The starting design was a 66-residue minibinder that sat with its first strand alongside a strand of its target, a thioredoxin domain-containing protein from Actinomycetota, while side chains from its sheet reached over a neighbouring target helix. All structures and binding effects described here were inferred by computation rather than observed.

Target sequence: MAQSQTPEALAFKASTVDGAAFDAASLSGKPVVFWFWAPWCTVCRAESPDVAKVAAELKGKVTFIGIAGLGSVPDMQAFVFETGTGDFIHLADSDGSLWARFGVVAQPSFVFVTPSGQVQEFTGGLGADDLRTVATQLLVA

Starting binder sequence: QEHKVYRPVILFTQKGAEGKIELWVLAKDLTSPDPDAYDQLKIGVFDNRRDMERAQDEYRRRYMDQ

The two are predicted to dock like this:
Amino acid sequence: MAQSQTPEALAFKASTVDGAAFDAASLSGKPVVFWFWAPWCTVCRAESPDVAKVAAELKGKVTFIGIAGLGSVPDMQAFVFETGTGDFIHLADSDGSLWARFGVVAQPSFVFVTPSGQVQEFTGGLGADDLRTVATQLLVA
Amino acid sequence: QEHKVYRPVILFTQKGAEGKIELWVLAKDLTSPDPDAYDQLKIGVFDNRRDMERAQDEYRRRYMDQ
């Protein structure tokens, strides 16, 4: 009963870049990292090995979700394949509503959602050490 | 009186009361023997994004671009 309330930040549904339905309410109570990227973004592509590395290291502890925008779905699919980030889910924000929901105005950006639903936002890229530190220190505390 | 020395790692924002914007820094505590000692330090609370971004830029310039 007390656990049925979905945090507002996670009260959305979306499609993955592969067209599968995704309900973000399923992330409630979990530490989450949203990674916002665009398929044409060279900074996003350059940091993708570090994102993939940290996502793999924290698998089972922190959930990583990509939110792709500002491009076509085929280009998003190509980005995921080329960067090797397919071991976590990527959502297609084709209408821009997810980027707008989180106030994201630049790529790349990270949004951290704590198990209690607190939202913490960072604009810009992160290297692996910084991303690991933030994911563990902001989401576990 | 406690004296701590910090290395700022990342500036982040979160939603405050009544739609205000809180600016925070995650900072490594260099005075602690614990290699994983970090604190979240509130920089300020702002009514609008422009004032928050101005404070963020000033903080970055003063403490992070050195």
């Amino acid at each position: 009963m007390a656990q049925s309330q979905t945090p507002e930040a996670l009260a959305f549904k979306a499609s993955t870049v592969d067209g599968a339905a995704f309900d973000a309410a399923s992330l409630s109570g979990k530490p989450v990292v949203f990674w916002f990227w665009a398929p044409w973004c060279t900074v996003c592509r350059a940091e993708s090995p570090d994102v993939a590395k940290v996502a793999a290291e924290l698998k089972g502890k922190v959930t990583f979700i990509g939110i792709a925008g500002l491009g076509s779905v085929p280009d998003m699919q190509a980005f995921v394949f080329e960067t090797g980030t397919g071991d976590f889910i990527h959502l297609a924000d084709s209408d821009g509503s997810l980027w707008a929901r989180f106030g994201v105005v630049a790529q790349p950006s990270f949004v951290f959602v704590t198990p209690s639903g607190q939202v913490q936002e960072f604009t810009g890229g992160l290297g692996a050490d910084d991303l690991r530190t933030v994911a563990t220190q902001l989401l576990v505390a | 009186q406690e004296h701590k020395v910090y290395r700022p790692v990342i500036l982040f924002t979160q939603k405050g009361a009544e739609g205000k914007i809180e600016l925070w820094v995650l900072a490594k505590d260099l005075t602690s023997p614990d290699p994983d000692a970090y604190d979240q330090l509130k920089i300020g609370v702002f009514d609008n994004r422009r004032d928050m971004e101005r404070a963020q830029d000033e903080y970055r310039r003063r403490y992070m671009d050195q």

On the binder's first strand, T13 made a backbone-to-backbone hydrogen bond with target E121. Binder I10 rested against target F122, L126 and V134, binder F12 lay on target Q120 and L138, and binder Q14 hydrogen-bonded to target Q118 and Q120. From the second strand, L26 met target V134, Q137 and L138. From the third, Y38 covered target T133 and Q137, and Q40 touched target L138.

Each trial introduced substitutions into the template, meaning the best binder so far, and was judged against it. The starting design was the first template.

Trial 1, Q14L, scored below the template. The glutamine had offered its amide to target Q118 and Q120, whereas leucine, though similar in size, has no side-chain group able to hydrogen-bond. The variant could not be placed reliably on the target. Because this substitution came alone, it suggested that this polar stretch of target strand was better matched by an amide than by a hydrocarbon.

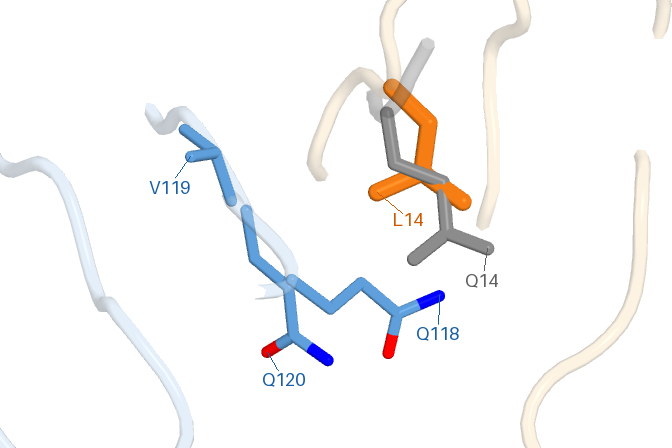
Q14L near target Q118, V119 and Q120, with the old side chain in gray, the new one in orange and target residues in blue. Each close-up shows one of several predicted models, with close polar atoms joined by dashes; the discussion ignores those that don't recur across predictions.

In trial 2, Y38L/R49Y was predicted to be damaging. Binder Y38 had lain across target T133 and Q137, while R49, on the binder's helix, had only grazed target G103. No dependable arrangement emerged for the variant. Leucine may have covered the target helix less well than a broad aromatic ring, but its effect could not be separated from that of the new tyrosine.

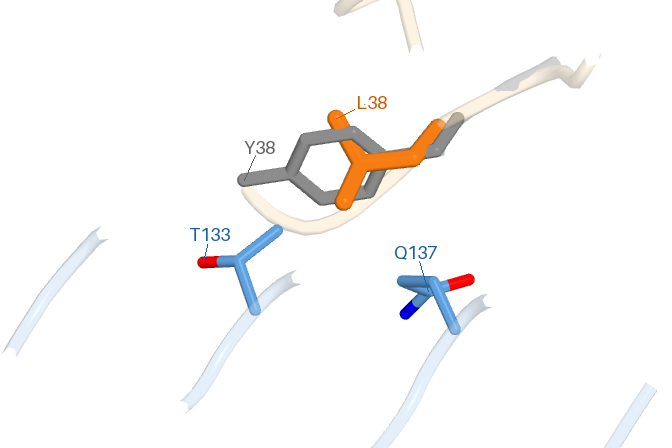
Y38L beside target T133 and Q137, with the variant laid onto the template's pose.

Trial 3 combined I10L/F12W and scored below the template. Both positions had faced the target, I10 at the hydrophobic patch of F122, L126 and V134, and F12 at Q120 and L138. The replacements were still hydrophobic, yet the binding geometry became uncertain. Shape was a plausible cause, since leucine branches at a different carbon from isoleucine and tryptophan needs more room than phenylalanine.

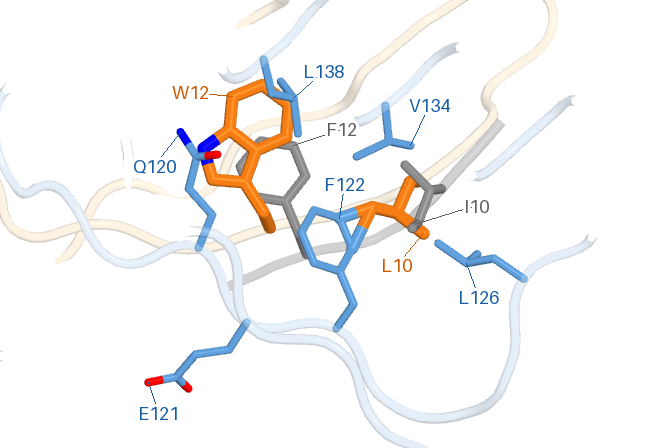
I10L/F12W among target Q120, E121, F122, L126, V134 and L138.

L11I/F12S, in trial 4, was predicted to be damaging. Side chains alternate between the faces of a strand, so binder L11 had only brushed target F122 while its neighbour F12 lay against target Q120 and L138. Serine would have supplied little of the ring's nonpolar surface. That explanation remained tentative, because the substitutions came together and the variant had no well-defined position on the target.

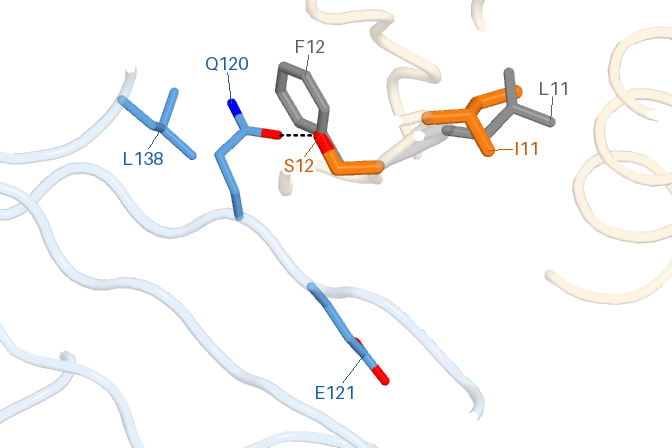
L11I/F12S with target Q120, E121 and L138.

Trial 5 introduced I10V/F12T, which scored above the template. The smaller V10 kept contact with target F122 and V134 and exchanged L126 for D130. Binder T12 gave up target L138 but stayed against Q120 and formed a hydrogen bond to it. Hydrogen bonds also appeared elsewhere, from binder Q40 to target Q120 and from binder R49 to target T123.

Valine and threonine both branch at the beta carbon and suit strands, and their smaller bulk may have let the sheet settle into a position that allowed these polar contacts. Neither could be credited separately. Both were carried forward in the new template.

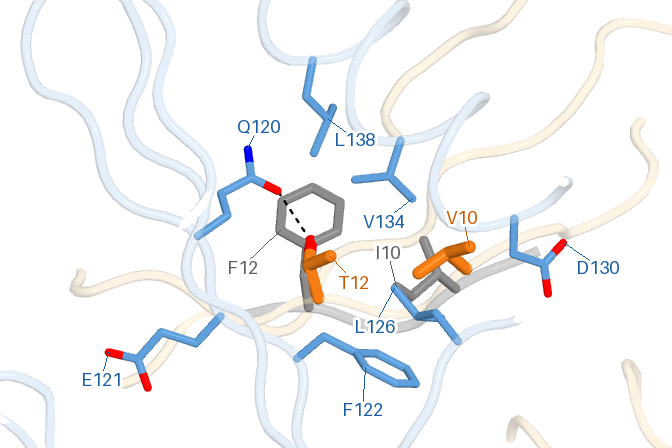
I10V/F12T among target Q120, F122, L126, D130, V134 and L138.

In trial 6, T13M/Y38Q scored far below this template. Binder T13 had bonded to target E121 through its backbone, which methionine could in principle also do, although it favors strands less than threonine. Glutamine at position 38 removed the ring that had rested on target T133 and Q137. Either change might have contributed, and the modelled complex was too uncertain to distinguish them.

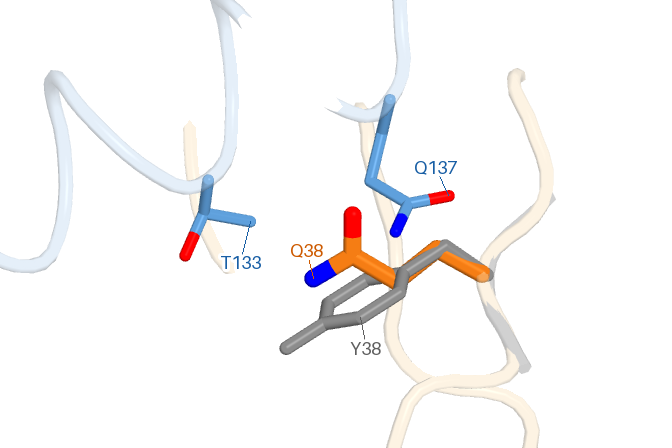
Y38Q near target T133 and Q137, with the variant superimposed on the template's pose.

Trial 7, Q14E/R49E, was predicted to be severely damaging. In the template, binder Q14 leaned on target Q120 and binder R49 hydrogen-bonded to target T123. Together the substitutions made the binder markedly more negative and replaced hydrogen-bond donors with carboxylates, which ordinarily only accept. Charge or lost donors could have explained the result, though there was no trustworthy pose in which to check.

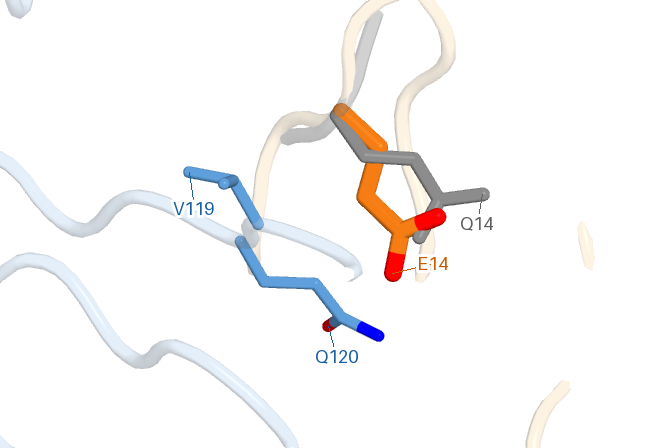
Q14E beside target V119 and Q120, shown in the template's pose.

The pair tested in trial 8, V10I/Q40N, scored below the template. Isoleucine restored the original bulk where V10 had fitted against target F122, D130 and V134. Asparagine shortened the side chain with which Q40 had hydrogen-bonded to target Q120 and touched L138. The variant's placement was unresolved, but an amide held one carbon closer to the backbone might have fallen short of its partner.

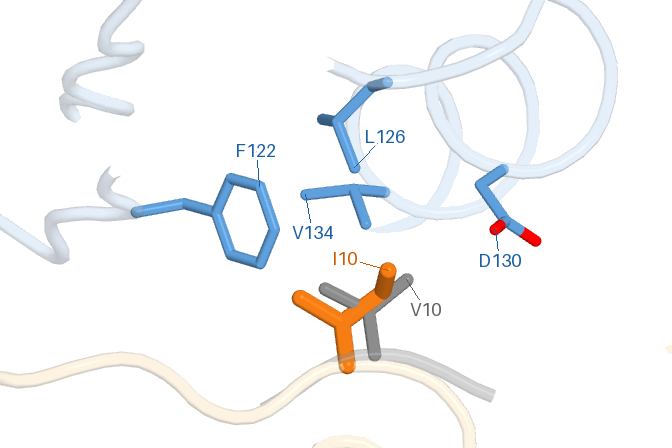
V10I with target F122, L126, D130 and V134.

Trial 9 made the single substitution L11E and scored far below the template. Binder L11 had only marginal contact with target E121 and F122, so the contacts did not explain so large an effect, and the variant had no reliable pose. Glutamate may have weakened the pairing strand, disturbed the binder's own packing or brought an unfavorable charge. A residue with little direct contact was evidently not always free to vary.

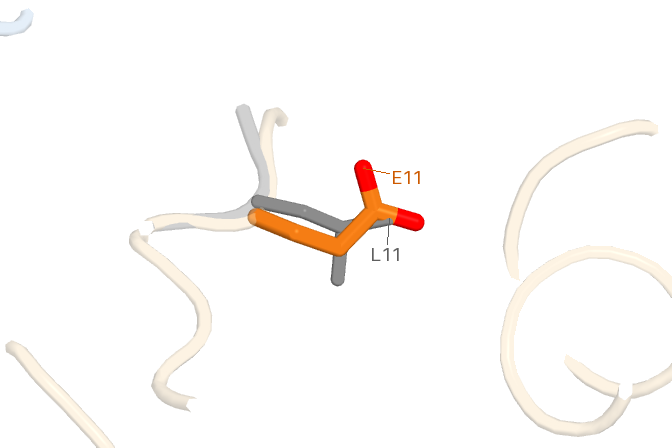
L11E on the binder, with no target residue close enough to be drawn.

For trial 10, Q14H/Y38N was predicted to be strongly damaging. Histidine put a rigid ring where flexible Q14 had met target Q120, and asparagine left a short polar group where Y38 had spanned target T133 and Q137. No convincing complex was obtained. As with leucine and glutamine at position 38, reduced coverage of the helix was a reasonable inference, again confounded by a second substitution.

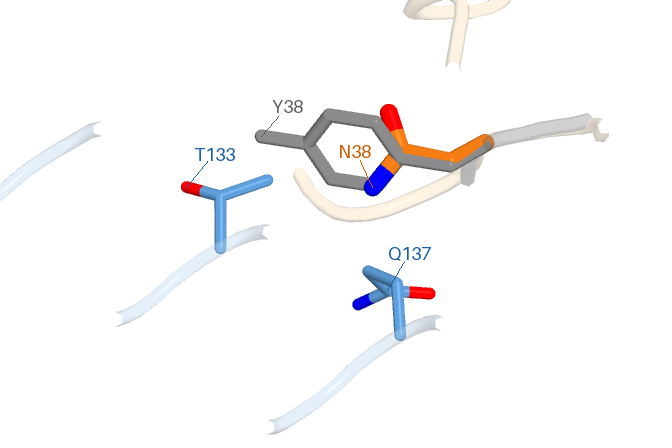
Y38N near target T133 and Q137, overlaid on the template's pose.

T13Y/L26D scored far below the template in trial 11. Binder L26 had nestled against T133, V134 and Q137 of the target helix, and an aspartate there would probably have paid a high price to shed water beside a valine. Tyrosine also added bulk where binder T13 paired with target E121. Whether that backbone bond survived was unknown, since the variant could not be positioned with confidence.

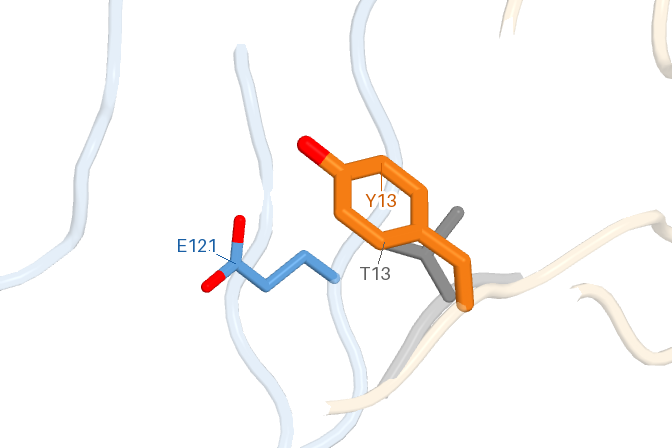
T13Y beside target E121, with the variant placed in the template's pose.

Trial 12, T12N/R49G, was predicted to be highly damaging. Both original residues had made hydrogen bonds, T12 to target Q120 and R49 to target T123, and without them the binding mode was unclear. Asparagine is polar like threonine but is a poorer strand former, while glycine lacks a side chain and tends to loosen helices. The cost may therefore have involved the binder's fold as well as its contacts.

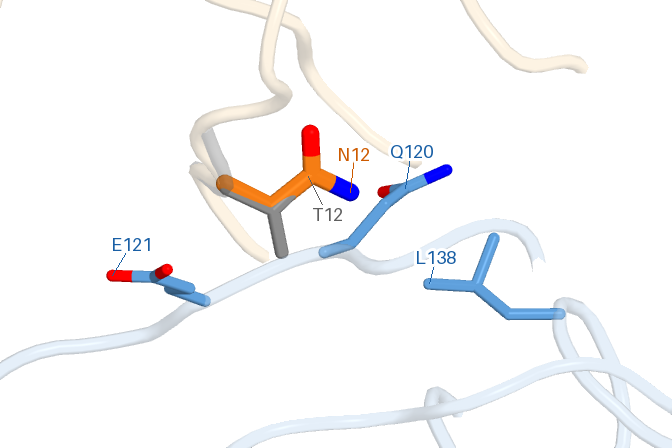
T12N with target Q120, E121 and L138, mapped onto the template's pose.

In trial 13, K15R/L26F scored below the template. Binder K15 had made no consistent contact with the target, and arginine preserved its charge. Phenylalanine kept position 26 hydrophobic but was larger and flatter than the leucine that had fitted against target T133, V134 and Q137. Crowding at the helix was thus plausible, although the pose was doubtful and a contribution from arginine could not be excluded.

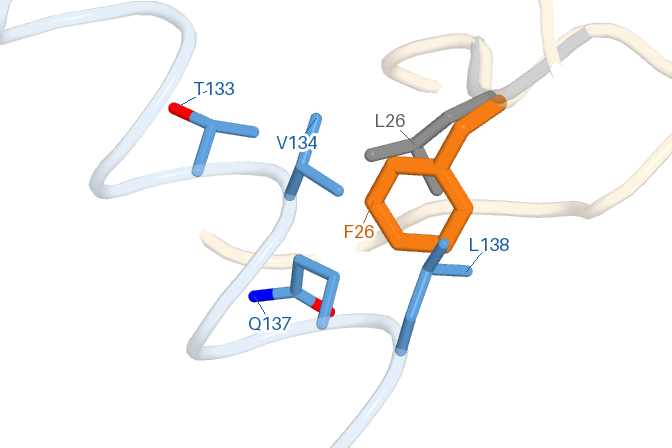
L26F near target T133, V134, Q137 and L138, laid onto the template's pose.

With V9I/Q14R, trial 14 scored far below the template. Binder V9 had merely skimmed target D130 and T133, and isoleucine enlarged it by one carbon. Arginine put a long, positively charged side chain where Q14 had lain against target Q120. No settled geometry was available to show which mattered, but the result was consistent with a preference for glutamine's neutral amide at position 14.

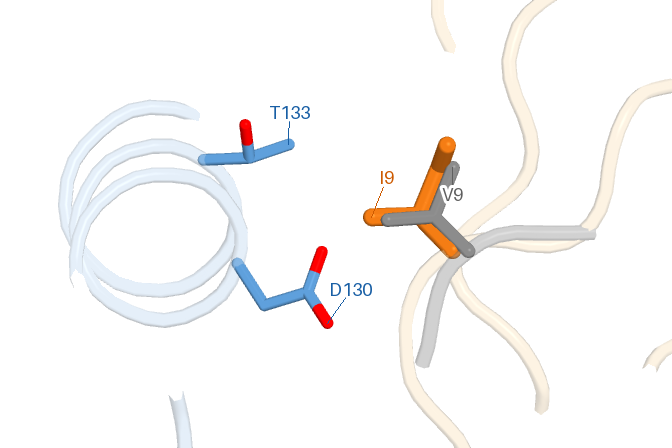
V9I beside target D130 and T133, superimposed on the template's pose.

Trial 15, T12M, was predicted to be strongly advantageous. Methionine gave up threonine's hydrogen bond to target Q120, yet stayed against that residue and reached target F112, E121 and V134 as well. Elsewhere, binder Q40 lost its contact with target L138.

Here the gain belonged to a single substitution. The likely reason was that a flexible, nonpolar side chain could extend into the hydrophobic surface between the target's sheet and helix, more than repaying the lost hydrogen bond. The original phenylalanine had not engaged target F112 or V134, which suggested that shape counted along with hydrophobicity. The template now carried V10 and M12.

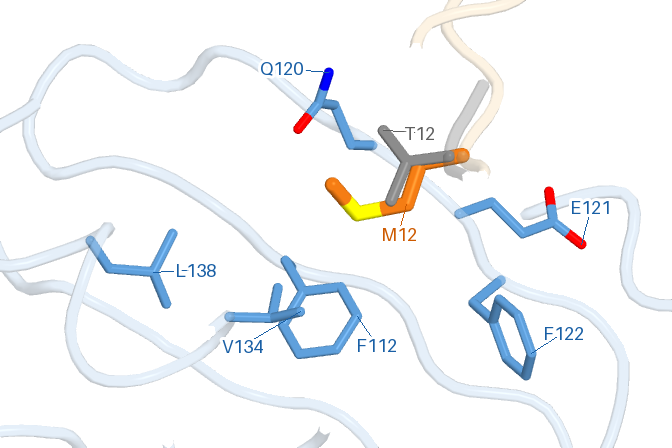
T12M among target F112, Q120, E121, F122, V134 and L138.

In trial 16, L11Y/T13L scored far below the new template. Binder L13 retained the backbone hydrogen bond to target E121, and Y11 still grazed target F122, losing only leucine's faint contact with E121. These small differences did not account for the outcome. Effects on the strand's own stability were possible, and keeping the backbone bond was clearly not sufficient.

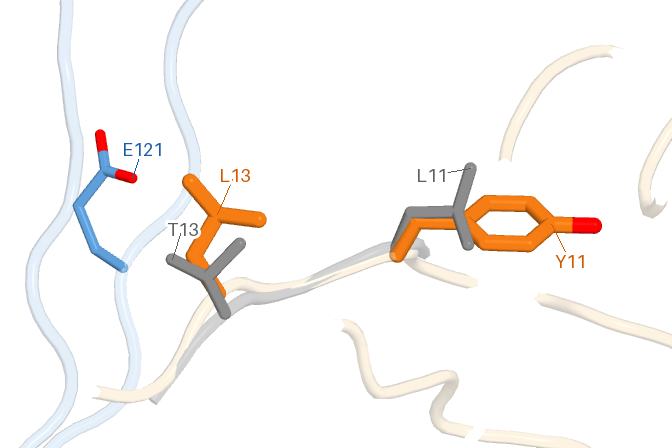
L11Y/T13L beside target E121.

L26Q/D36L, in trial 17, was predicted to be severely damaging. Glutamine brought a polar amide to the place where L26 had met target T133, V134 and Q137. Binder D36, in a loop, had only lightly touched target Q137, though replacing it could have altered the loop. The variant's orientation was uncertain. Taken with the aspartate and phenylalanine variants, the result suggested that position 26 suited a medium-sized aliphatic residue, although none of those substitutions was tested alone.

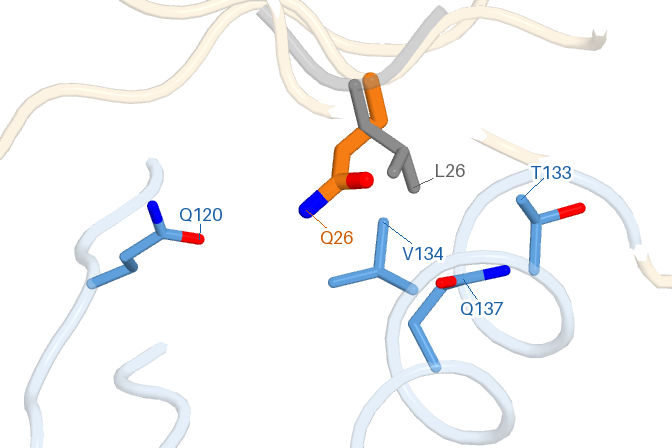
L26Q with target Q120, T133, V134 and Q137.

Trial 18 paired M12L/R49K and scored above the template. Leucine kept methionine's contacts with target F112, Q120 and V134 and dropped the one with E121. Binder R49 had by then only skirted target G103, V105 and T123, and lysine stayed loosely near G103 and V105. Leucine may have filled the same hydrophobic site with less flexibility to lose, but the contacts showed no obvious gain and neither substitution was isolated. Both were kept.

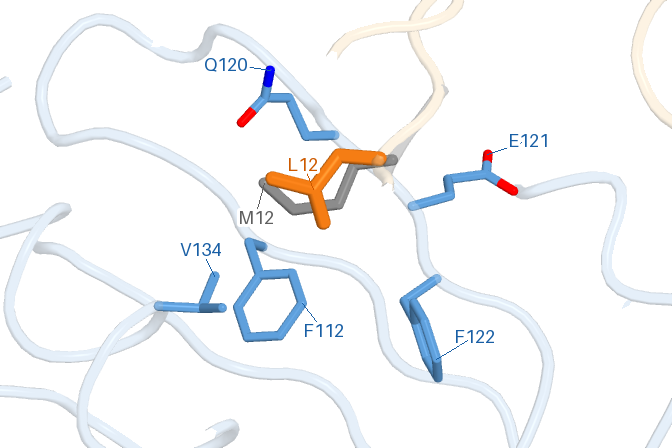
M12L among target F112, Q120, E121, F122 and V134.

The best design overall was the one from trial 18, which differed from the start by I10V/F12L/R49K. It scored far above the starting design, and its interface was predicted with confidence.

Final binder sequence: QEHKVYRPVVLLTQKGAEGKIELWVLAKDLTSPDPDAYDQLKIGVFDNKRDMERAQDEYRRRYMDQ

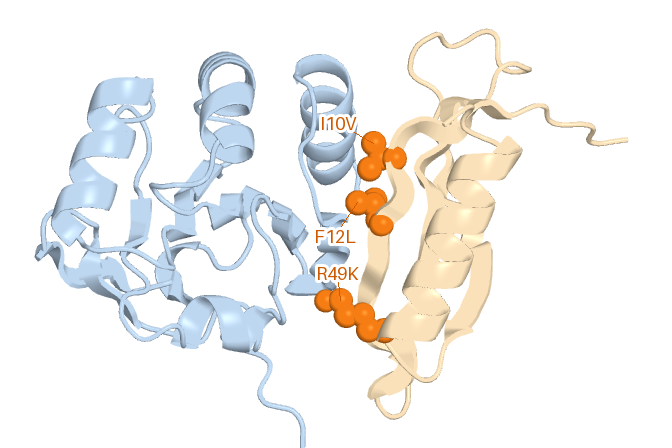
The whole final complex, with the target in pale blue, the binder in pale orange and the side chains that differ from the start as orange spheres.

For this target, the predictions favored a binder that paired its strand with target E121 through the backbone of T13 and turned aliphatic side chains toward the adjacent hydrophobic surface. Position 12 gave the clearest lesson, with leucine or methionine reaching target F112 and V134 while resting on Q120. Beside it, the better designs had a compact valine at position 10 against target F122, D130 and V134. Binder L26 and the aromatic Y38 covered the target helix around T133 and Q137, and the neutral amides of binder Q14 and Q40 hydrogen-bonded to target Q120. Peripheral position 49 remained positively charged in every template.

The predictions argued most directly against leucine at binder position 14 and glutamate at position 11, each tested alone. With less certainty, because the substitutions came in pairs, they also disfavored tryptophan, serine or asparagine at 12, larger replacements for T13, charged residues or histidine at 14, polar or aromatic residues at 26, loss of the ring at 38 and a shorter amide at 40.